# Editing an antibody Fv against a Moorena DUF4351 protein

The target is a DUF4351 domain-containing protein from Moorena, possibly one domain of it: MEKGREWLLEVLRIRFEDVPRELVETINQIKEDSMLTMLHRQAITIASVEEFMVVVNQQLASGEQSSEESGT

The starting Fv, numbered sequentially along each chain: VH: EVQLVQSGAEVKKPGESLKISCKGSGYDFTYYAIGWVRQMPGKGLEWMGDILPEESLITYSEKFKVQVTISADKSISTAYLQWSSLKASDTAMYYCARNLSGWLLAALSPFAYWGQGTLVTVSS VL: DIVMTQTPLSLSVTPGQPASISCRSSQSLLDRLGDNALHWYLQKPGQSPQLLIYKASNRDSGVPDRFSGSGSGTDFTLKISRVEAEDVGVYYCSQALGGTRTFGQGTKVEIK

Modelled complex:
């Protein structure tokens, strides 16, 4: 869990020059490993930090899973 | 200081269109979501929907999603609530409200700042 | 749909006495950040609603410490330790979970 958060933040810092403090704080509060895993996958491919923040917002609103899931 | 100033009271007839406004000031308008809340005369509060102005992302209450349109104009820091065809049952007080937290947490955030309300009266 | 049920719907209180309002949700309000997405508002007569308590137990800025919130999951309580004349109005609990919001029916607090 803690390592998952740290790695997600590291990916974001590598890919994006400026990671908003609110985003860092929010990521550190995420309790679900499944949510962190999905966000990690998004952080690798997403075009901007703003688009990543939209994904986070949608995940917090949905309560369950990202739109990319399910076909497993 | 954060302020939400709504457009004035409206008296309309059934079938007319209406667009009411909510102007935000004292903060970065695009950073926070704006929600709309209806209060029918003598009744409780009903959430109608939220808008995240930066992304123009709108979430509607299922009850209201066909009845109203929510929008925003970032260039003048203003959110809107709009009807294409009013009904007598639309007679109510309408509040806009801003989330406590920035838009990232909007789905979980309470409404911390409220407009003064816009009374809409629809009668034949 | 998450249903919010408040009890009582009306409350008459002698000034200086405590008041307690219950709010129950049809499902857990624990969000994905580990907080309860339960908020309390007061609407004084003739005024817009105002935020009192957010995330079940946090007082908003400027809210007197005689107001306190507690509870978790599905059962929440707002307490006023000593009701004052300015506390008259309608109290609403509200959920903000899953991208929607619903309000309880409201509890009207009056001075006896």
């Amino acid at each position: 869990m803690e390592k998952g958060r740290e790695w997600l933040l590291e990916v974001l810092r590598i890919r994006f020059e400026d990671v908003p403090r609110e985003l860092v704080e929010t990521i550190n509060q995420i309790k679900e490993d499944s949510m962190l895993t999905m966000l990690h996958r998004q952080a690798i491919t997403i075009a901007s930090v703003e688009e990543f923040m939209v994904v986070v917002n949608q995940q917090l609103a949905s309560g369950e899973q990202s739109s990319e899931e399910s076909g497993t | 200081e954060v302020q939400l100033v709504q457009s004035g009271a409206e008296v309309k007839k059934p079938g007319e269109s209406l667009k009411i406004s909510c102007k935000g000031s004292g903060y970065d308008f695009t950073y926070y979501a704006i929600g709309w809340v209806r209060q029918m005369p003598g009744k409780g509060l009903e959430w109608m929907g939220d808008i995240l102005p930066e992304e123009s992302l709108i979430t509607y209450s299922e009850k209201f999603k066909v009845q109203v349109t929510i929008s925003a104009d970032k260039s003048i820091s203003t959110a809107y609530l709009q009807w294409s065809s009013l009904k007598a049952s639309d007679t109510a007080m309408y509040y806009c409200a801003r989330n406590l937290s920035g838009w990232l947490l909007a789905a979980l955030s309470p409404f911390a700042y409220w407009g003064q309300g816009t009374l809409v009266t629809v009668s034949s | 749909d998450i249903v919010m049920t408040q009890t009582p719907l009306s409350l008459s209180v002698t000034p200086g006495q405590p008041a307690s309002i219950s709010c129950r949700s049809s499902q857990s309000l624990l969000d994905r950040l580990g907080d309860n997405a339960l908020h309390w508002y007061l609407q004084k007569p003739g005024q817009s609603p105002q935020l009192l308590i957010y995330k079940a137990s946090n007082r908003d800025s400027g809210v007197p410490d005689r107001f306190s919130g507690s509870g978790s999951g599905t059962d929440f309580t707002l307490k006023i330790s000593r009701v004052e004349a300015e506390d008259v109005g309608v109290y609403y609990c509200s959920q903000a979970l899953g991208g929607t919001r619903t309000f309880g029916q409201g509890t009207k607090v009056e001075i006896k």

All structures and binding effects here are computed predictions, not measurements.

## The heavy-chain loops and their surroundings

The first design changes heavy Glu54 to Asn, heavy Glu55 to Phe and light Leu97 to Gln. It is expected to be a stronger binder than the start and becomes the running best. Both original glutamates sit near target Glu50, a like charge. Heavy Asn54 now hydrogen-bonds to that residue, and heavy Phe55 rests against it and target Val54. Light position 97 makes no lasting contact either way. Relief of charge repulsion plausibly outweighs the contacts lost between heavy Leu104 and target Thr26 and between light Gly98 and target Ala61.

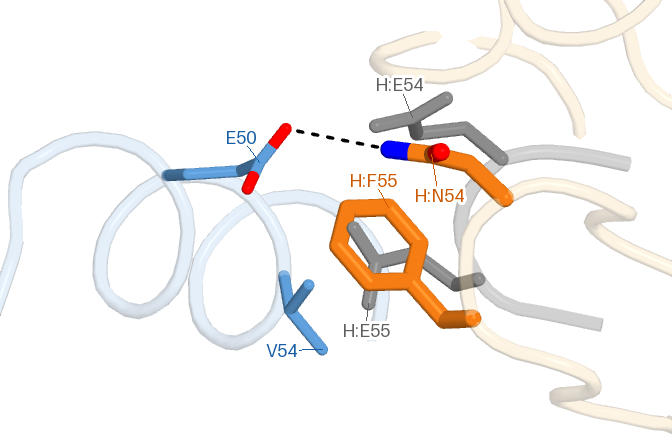
Heavy Glu54 to Asn and Glu55 to Phe beside target Glu50 and Val54, with old side chains gray, new ones orange and target residues blue. Only one of the repeated predictions is pictured each time, with dashes for its possible hydrogen bonds; the description keeps to bonds found in a majority of the models.

Changing heavy Ala106 to Asn is expected to give a much weaker binder than the running best. The alanine only grazes target Asn57, and with asparagine the complex cannot be modelled reliably. There may be too little room for a larger, polar group.

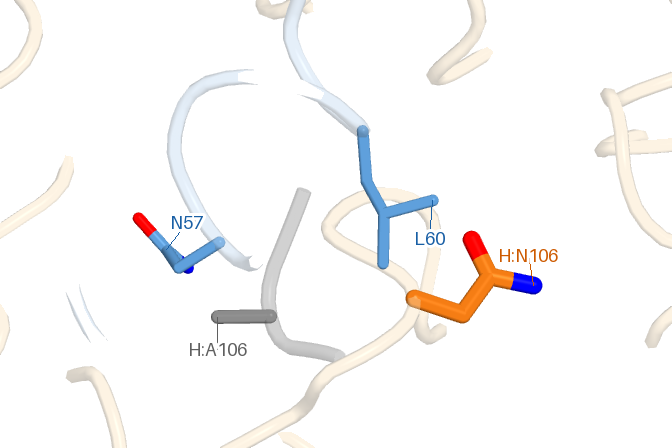
Heavy Ala106 to Asn, overlaid on the earlier pose near target Asn57 and Leu60.

With heavy Tyr31 to Phe, heavy Leu105 to Val and light Gly99 to Ser, the design is expected to be a weaker binder and is dropped. Lacking the hydroxyl, heavy Phe31 trades a hydrogen bond to target Glu22 for packing against target Glu22 and Met53. Heavy Val105 leaves target Thr26 and makes a backbone hydrogen bond to target Asn57, while light Ser99 keeps the backbone bond to target Ala61. Heavy Trp103 and Leu104 shift their contacts, and heavy Asn54 loses its bond to target Glu50. The lost polar contacts may explain the decline.

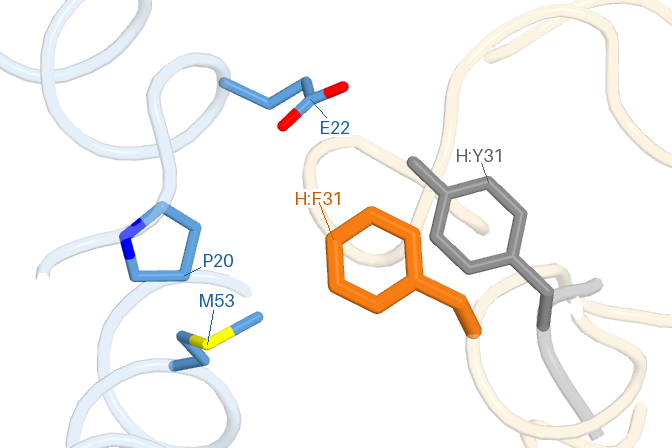
Heavy Tyr31 to Phe with target Pro20, Glu22 and Met53.

## Light CDR1, light CDR3 and the loops around them

Heavy Ala33 to Gly, light Leu33 to Phe and light Gly99 to Gln together yield what is expected to be a much weaker binder. In the running best, light Leu33 lies against target Thr26, Gln29, Ile30 and Leu60, and light Gly99 bonds to the backbone of target Ala61. Heavy Ala33 has no stable contact. The new binding geometry is uncertain, and no single edit can be blamed.

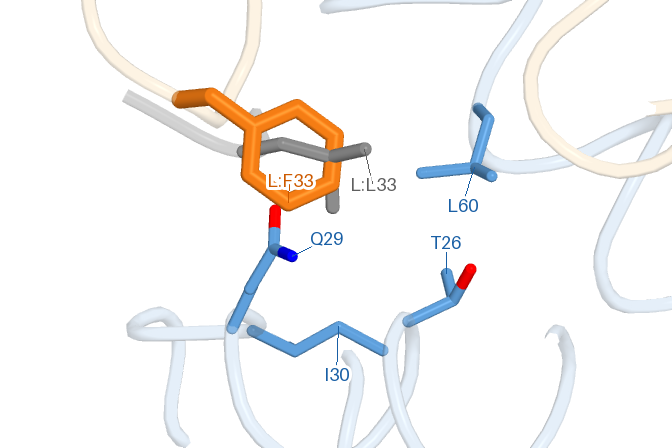
Light Leu33 to Phe among target Thr26, Gln29, Ile30 and Leu60.

The next design changes light Asp31 to Asn and is expected to be a far weaker binder. It has no dependable placement, yet the aspartate makes no steady target contact, so contacts do not explain the result. Perhaps it shapes the loop carrying light Arg32 and Leu33.

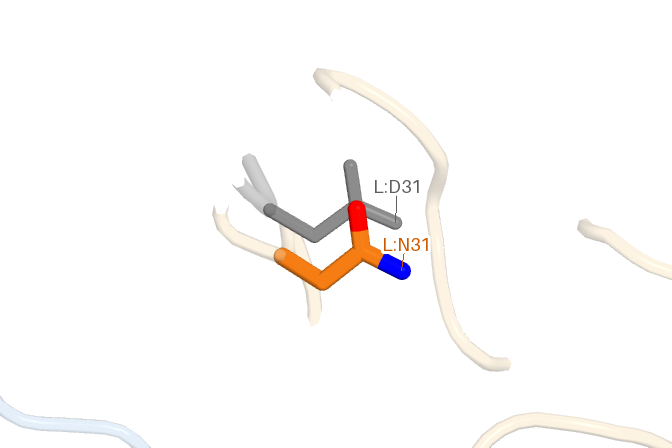
Light Asp31 to Asn, with no target residue near enough to draw.

Pairing light Leu33 to Phe with light Gly99 to Gln is again expected to make a much weaker binder, with no trustworthy model of the complex. These edits therefore do harm even with heavy Ala33 intact. Both add bulk, one near target Ile30 and Leu60 and the other near target Ala61, so crowding is a possible cause.

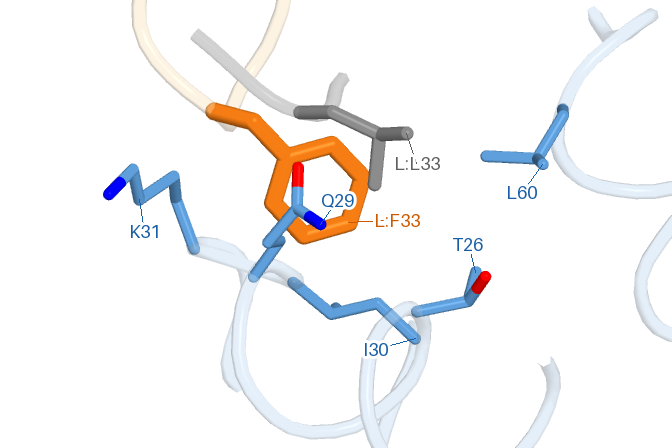
Light Leu33 to Phe, superimposed on the earlier pose by target Gln29, Ile30 and Leu60.

Another design combines heavy Leu57 to Ala, heavy Leu108 to Phe and light Arg32 to Gly. It is expected to be a much weaker binder, and its pose is unresolved. Light Arg32 normally forms a salt bridge with target Glu32, leans on target Met35 and hydrogen-bonds to target Gln59 and Ser62. Glycine has no side chain for this work. The heavy edits may also matter, since heavy Leu57 touches target Val54 and heavy Leu108 touches target Leu60.

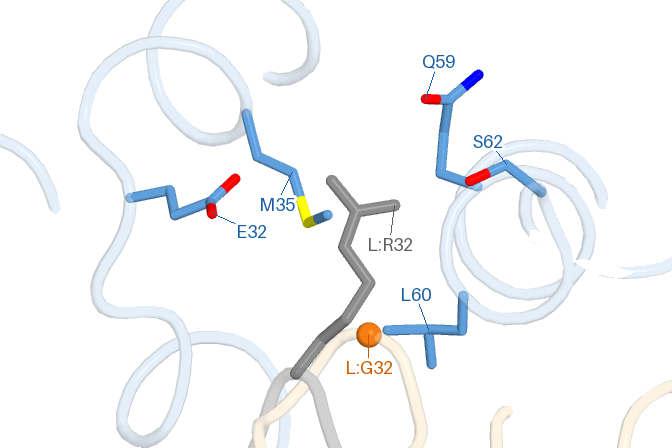
Light Arg32 to Gly with target Glu32, Met35, Gln59 and Ser62.

After heavy Leu57 to Phe, heavy Leu104 to Ile and light Gly99 to Tyr, a far weaker binder is expected. Heavy Leu104 fits against target Glu22, Leu23, Met53 and Val56, with its backbone bonded to target Asn57. Isoleucine branches closer to the backbone and might spoil that fit, but either new aromatic ring could also interfere. No reliable complex is available to separate these possibilities.

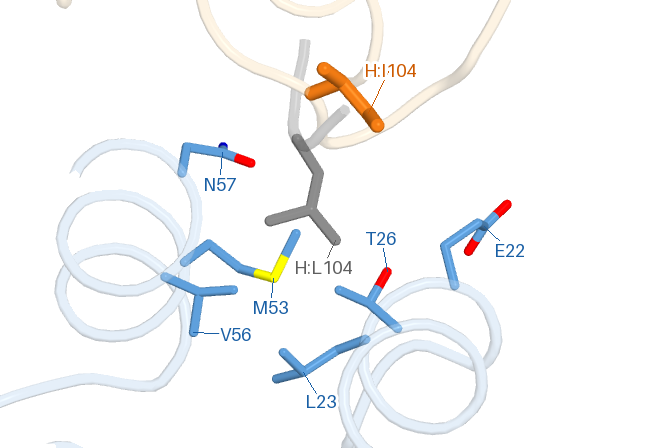
Heavy Leu104 to Ile among target Glu22, Leu23, Met53, Val56 and Asn57.

Light Leu33 to Trp, on its own, is expected to produce a much weaker binder. The antibody no longer settles convincingly on the target. The patch formed by target Thr26, Gln29, Ile30 and Leu60 accommodates leucine and probably lacks space for an indole ring.

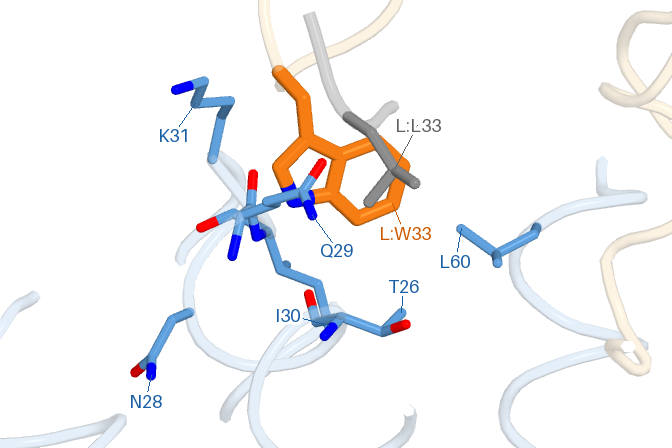
Light Leu33 to Trp, laid over the earlier pose beside target Thr26, Gln29, Ile30 and Leu60.

The design carrying light Arg32 to Tyr, light Gly34 to Tyr and light Gly99 to Val is expected to be a far weaker binder. Its contacts cannot be read with confidence, but tyrosine cannot replace the salt bridge to target Glu32. The other edits put bulk where glycines approach target Lys31 and Ala61, which may also restrict the loops.

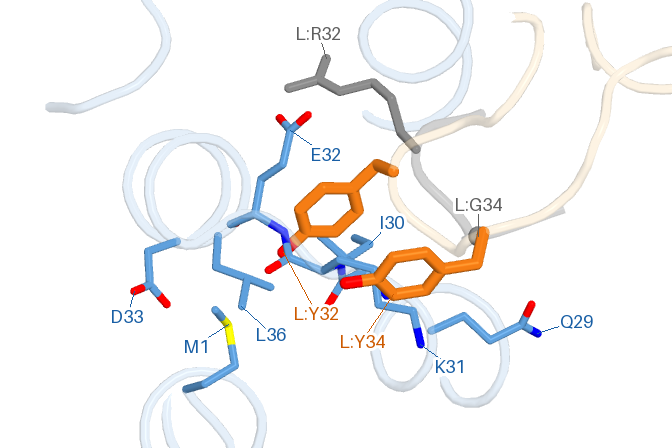
Light Arg32 to Tyr and Gly34 to Tyr, overlaid on the earlier pose near target Gln29, Lys31 and Glu32.

Heavy Leu108 to Phe comes next with light Gly98 to Ala and light Thr100 to Asn, and the result is expected to be a much weaker binder. In the running best, heavy Leu108 meets target Leu60, light Gly98 skims target Ala61 through Glu64, and light Thr100 has no persistent contact. Larger residues might push this stretch of target away, though no clear pose emerges to show it.

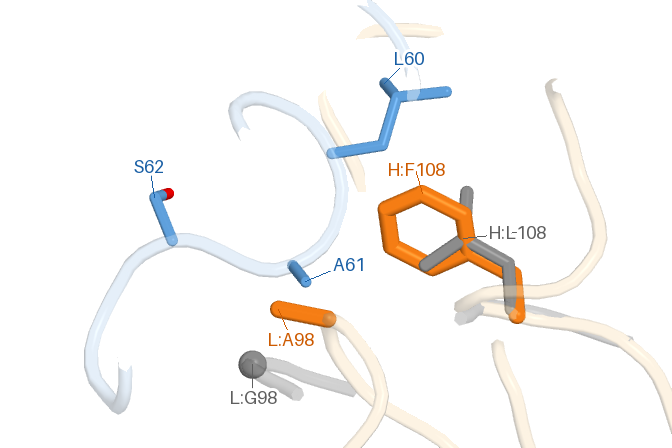
Heavy Leu108 to Phe and light Gly98 to Ala, placed on the earlier pose with target Leu60, Ala61 and Ser62.

Combining heavy Ala106 to Val, light Arg32 to Trp and light Asp35 to Ser is expected to give a far weaker binder, again of uncertain geometry. Heavy Ala106 and light Asp35 only brush target Asn57 and Gln29, respectively. Losing the arginine's charge is an obvious suspect, but valine also enlarges heavy position 106, as asparagine does. The first design remains the running best.

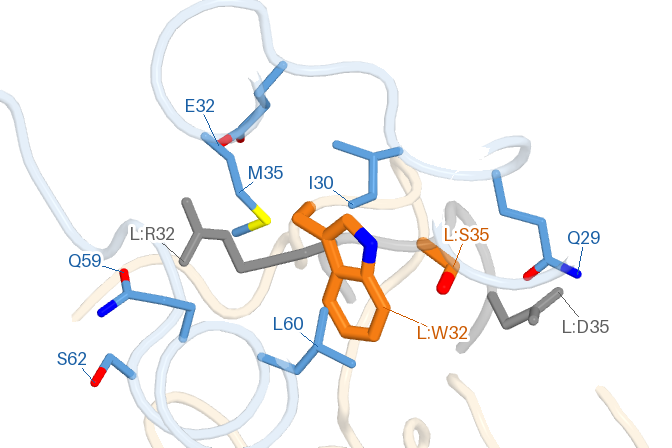
Light Arg32 to Trp and Asp35 to Ser near target Gln29, Glu32, Met35 and Gln59.

## Around target Glu50, Glu32 and Thr26

With heavy Asn54 to Lys and light Gly99 to Ala, the design is expected to be a stronger binder, and both edits are carried forward. Heavy Lys54 lies along target Glu50 and replaces the hydrogen bond with a salt bridge. Light Ala99 preserves the backbone bond to target Ala61. The new charge pair is the likelier explanation, although neither edit is tested alone.

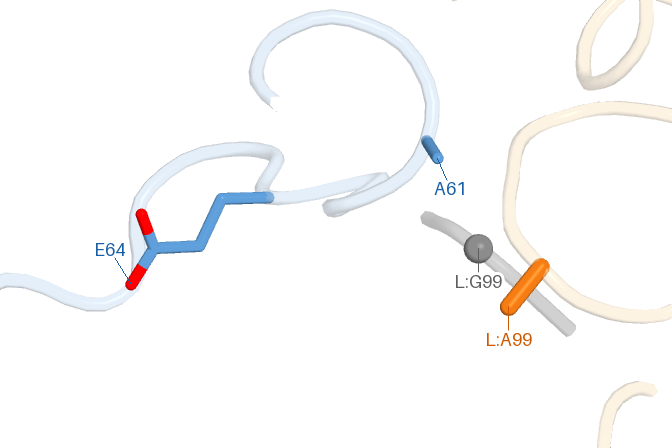
Light Gly99 to Ala beside target Ala61 and Glu64.

Heavy Tyr31 to Thr, light Leu30 to Asn and light Arg32 to Tyr are expected to make a much weaker binder than the new running best. No credible pose is found. Threonine is probably too short to reach target Glu22, and tyrosine offers no positive charge to target Glu32. Light Leu30 has no steady target contact to lose.

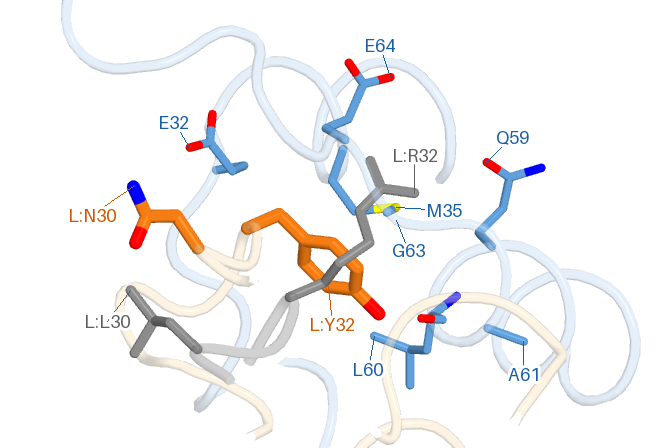
Light Arg32 to Tyr and Leu30 to Asn with target Glu32, Met35, Gln59 and Glu64.

Changing heavy Leu105 to Gln gives a design that is expected to be a stronger binder, and it becomes the running best. Leucine simply rests on target Thr26, whereas glutamine keeps that contact, hydrogen-bonds to the threonine and reaches target Leu60. An amide on a flexible stem seems to suit this partly polar surface. Nearby, heavy Leu104 regains target Thr26, heavy Tyr31 packs against target Glu22, and light Leu33 leaves target Thr26 while gaining a backbone hydrogen bond to target Lys31.

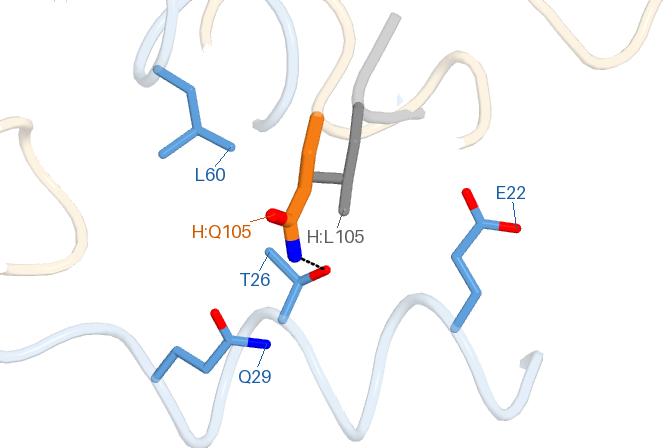
Heavy Leu105 to Gln among target Glu22, Thr26, Gln29 and Leu60.

For light Arg32 to Asp, a far weaker binder is expected, and the complex is no longer well defined. The edit puts a short, negative side chain opposite target Glu32. It likely turns attraction into repulsion and falls short of target Gln59 and Ser62.

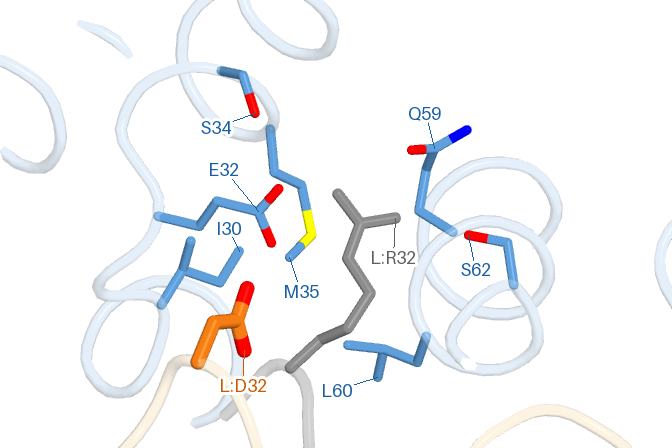
Light Arg32 to Asp, superimposed on the earlier pose near target Glu32, Met35, Gln59 and Ser62.

## The surface around target Leu60 and Ala61

Light Leu33 to Phe, now alone, is expected to give a weaker binder and is not kept. The ring still meets target Gln29, Ile30 and Leu60, but the backbone bond to target Lys31 disappears, as does a hydrogen bond from light Arg32 to target Gln59. The extra bulk may displace the loop. The steeper drop when light Gln99 accompanies this edit suggests that glutamine adds harm, though the backgrounds differ.

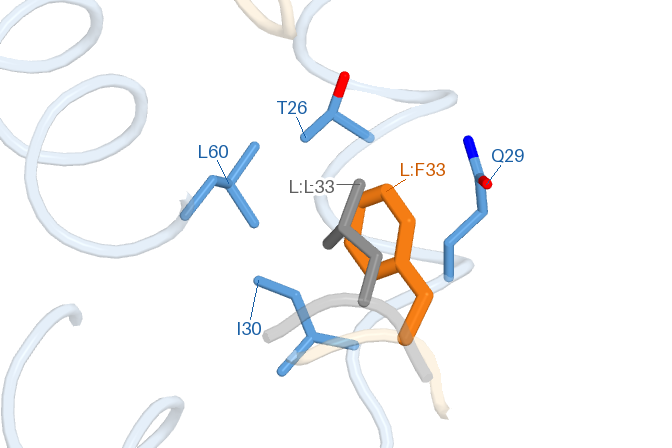
Light Leu33 to Phe against target Thr26, Gln29, Ile30 and Leu60.

A design with heavy Lys54 to Asn and heavy Ala107 to Thr is expected to be a weaker binder, so the running best stands. The salt bridge to target Glu50 reverts to a hydrogen bond. Heavy Thr107 still touches target Ala61, but heavy Gln105 loses target Leu60 and light Leu33 loses its bond to target Lys31. The lost charge, the added bulk or both could be responsible.

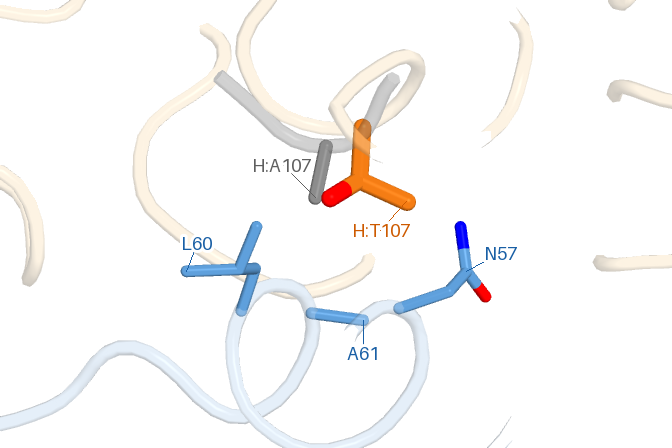
Heavy Ala107 to Thr with target Asn57, Leu60 and Ala61.

## The whole interface

The best design overall is: VH: EVQLVQSGAEVKKPGESLKISCKGSGYDFTYYAIGWVRQMPGKGLEWMGDILPKFSLITYSEKFKVQVTISADKSISTAYLQWSSLKASDTAMYYCARNLSGWLQAALSPFAYWGQGTLVTVSS VL: DIVMTQTPLSLSVTPGQPASISCRSSQSLLDRLGDNALHWYLQKPGQSPQLLIYKASNRDSGVPDRFSGSGSGTDFTLKISRVEAEDVGVYYCSQAQGATRTFGQGTKVEIK

It carries heavy Glu54 to Lys, Glu55 to Phe and Leu105 to Gln, plus light Leu97 to Gln and Gly99 to Ala. It is expected to be a much stronger binder than the start, with moderate confidence in the modelled interface.

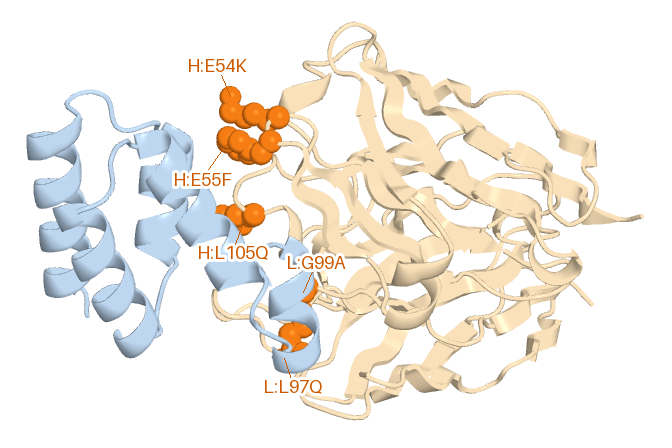
The final complex, with the target pale blue, the binder pale orange and side chains that differ from the start as orange spheres.

The predictions favor a nonpolar core bordered by partners for the target's glutamates. In the core, heavy Phe55, Trp103 and Leu104 together cover target Leu23, Met53, Val54 and Val56, while heavy Leu108 and light Leu33 meet target Leu60. Around it, the favored residues are arginine at light 32 for target Glu32, lysine at heavy 54 for target Glu50, tyrosine at heavy 31 for target Glu22, and glutamine at heavy 105 for target Thr26. Small residues at heavy 107 and light 99 sit against target Ala61.

Single edits give the firmest support to heavy Gln105 and Ala106 and to light Asp31, Arg32 and Leu33; the other preferences rest on combined edits or modelled contacts. The predictions favor avoiding acidic side chains opposite target Glu32 and Glu50, aromatic rings at light 33, and bulky replacements at heavy 106 or light 99.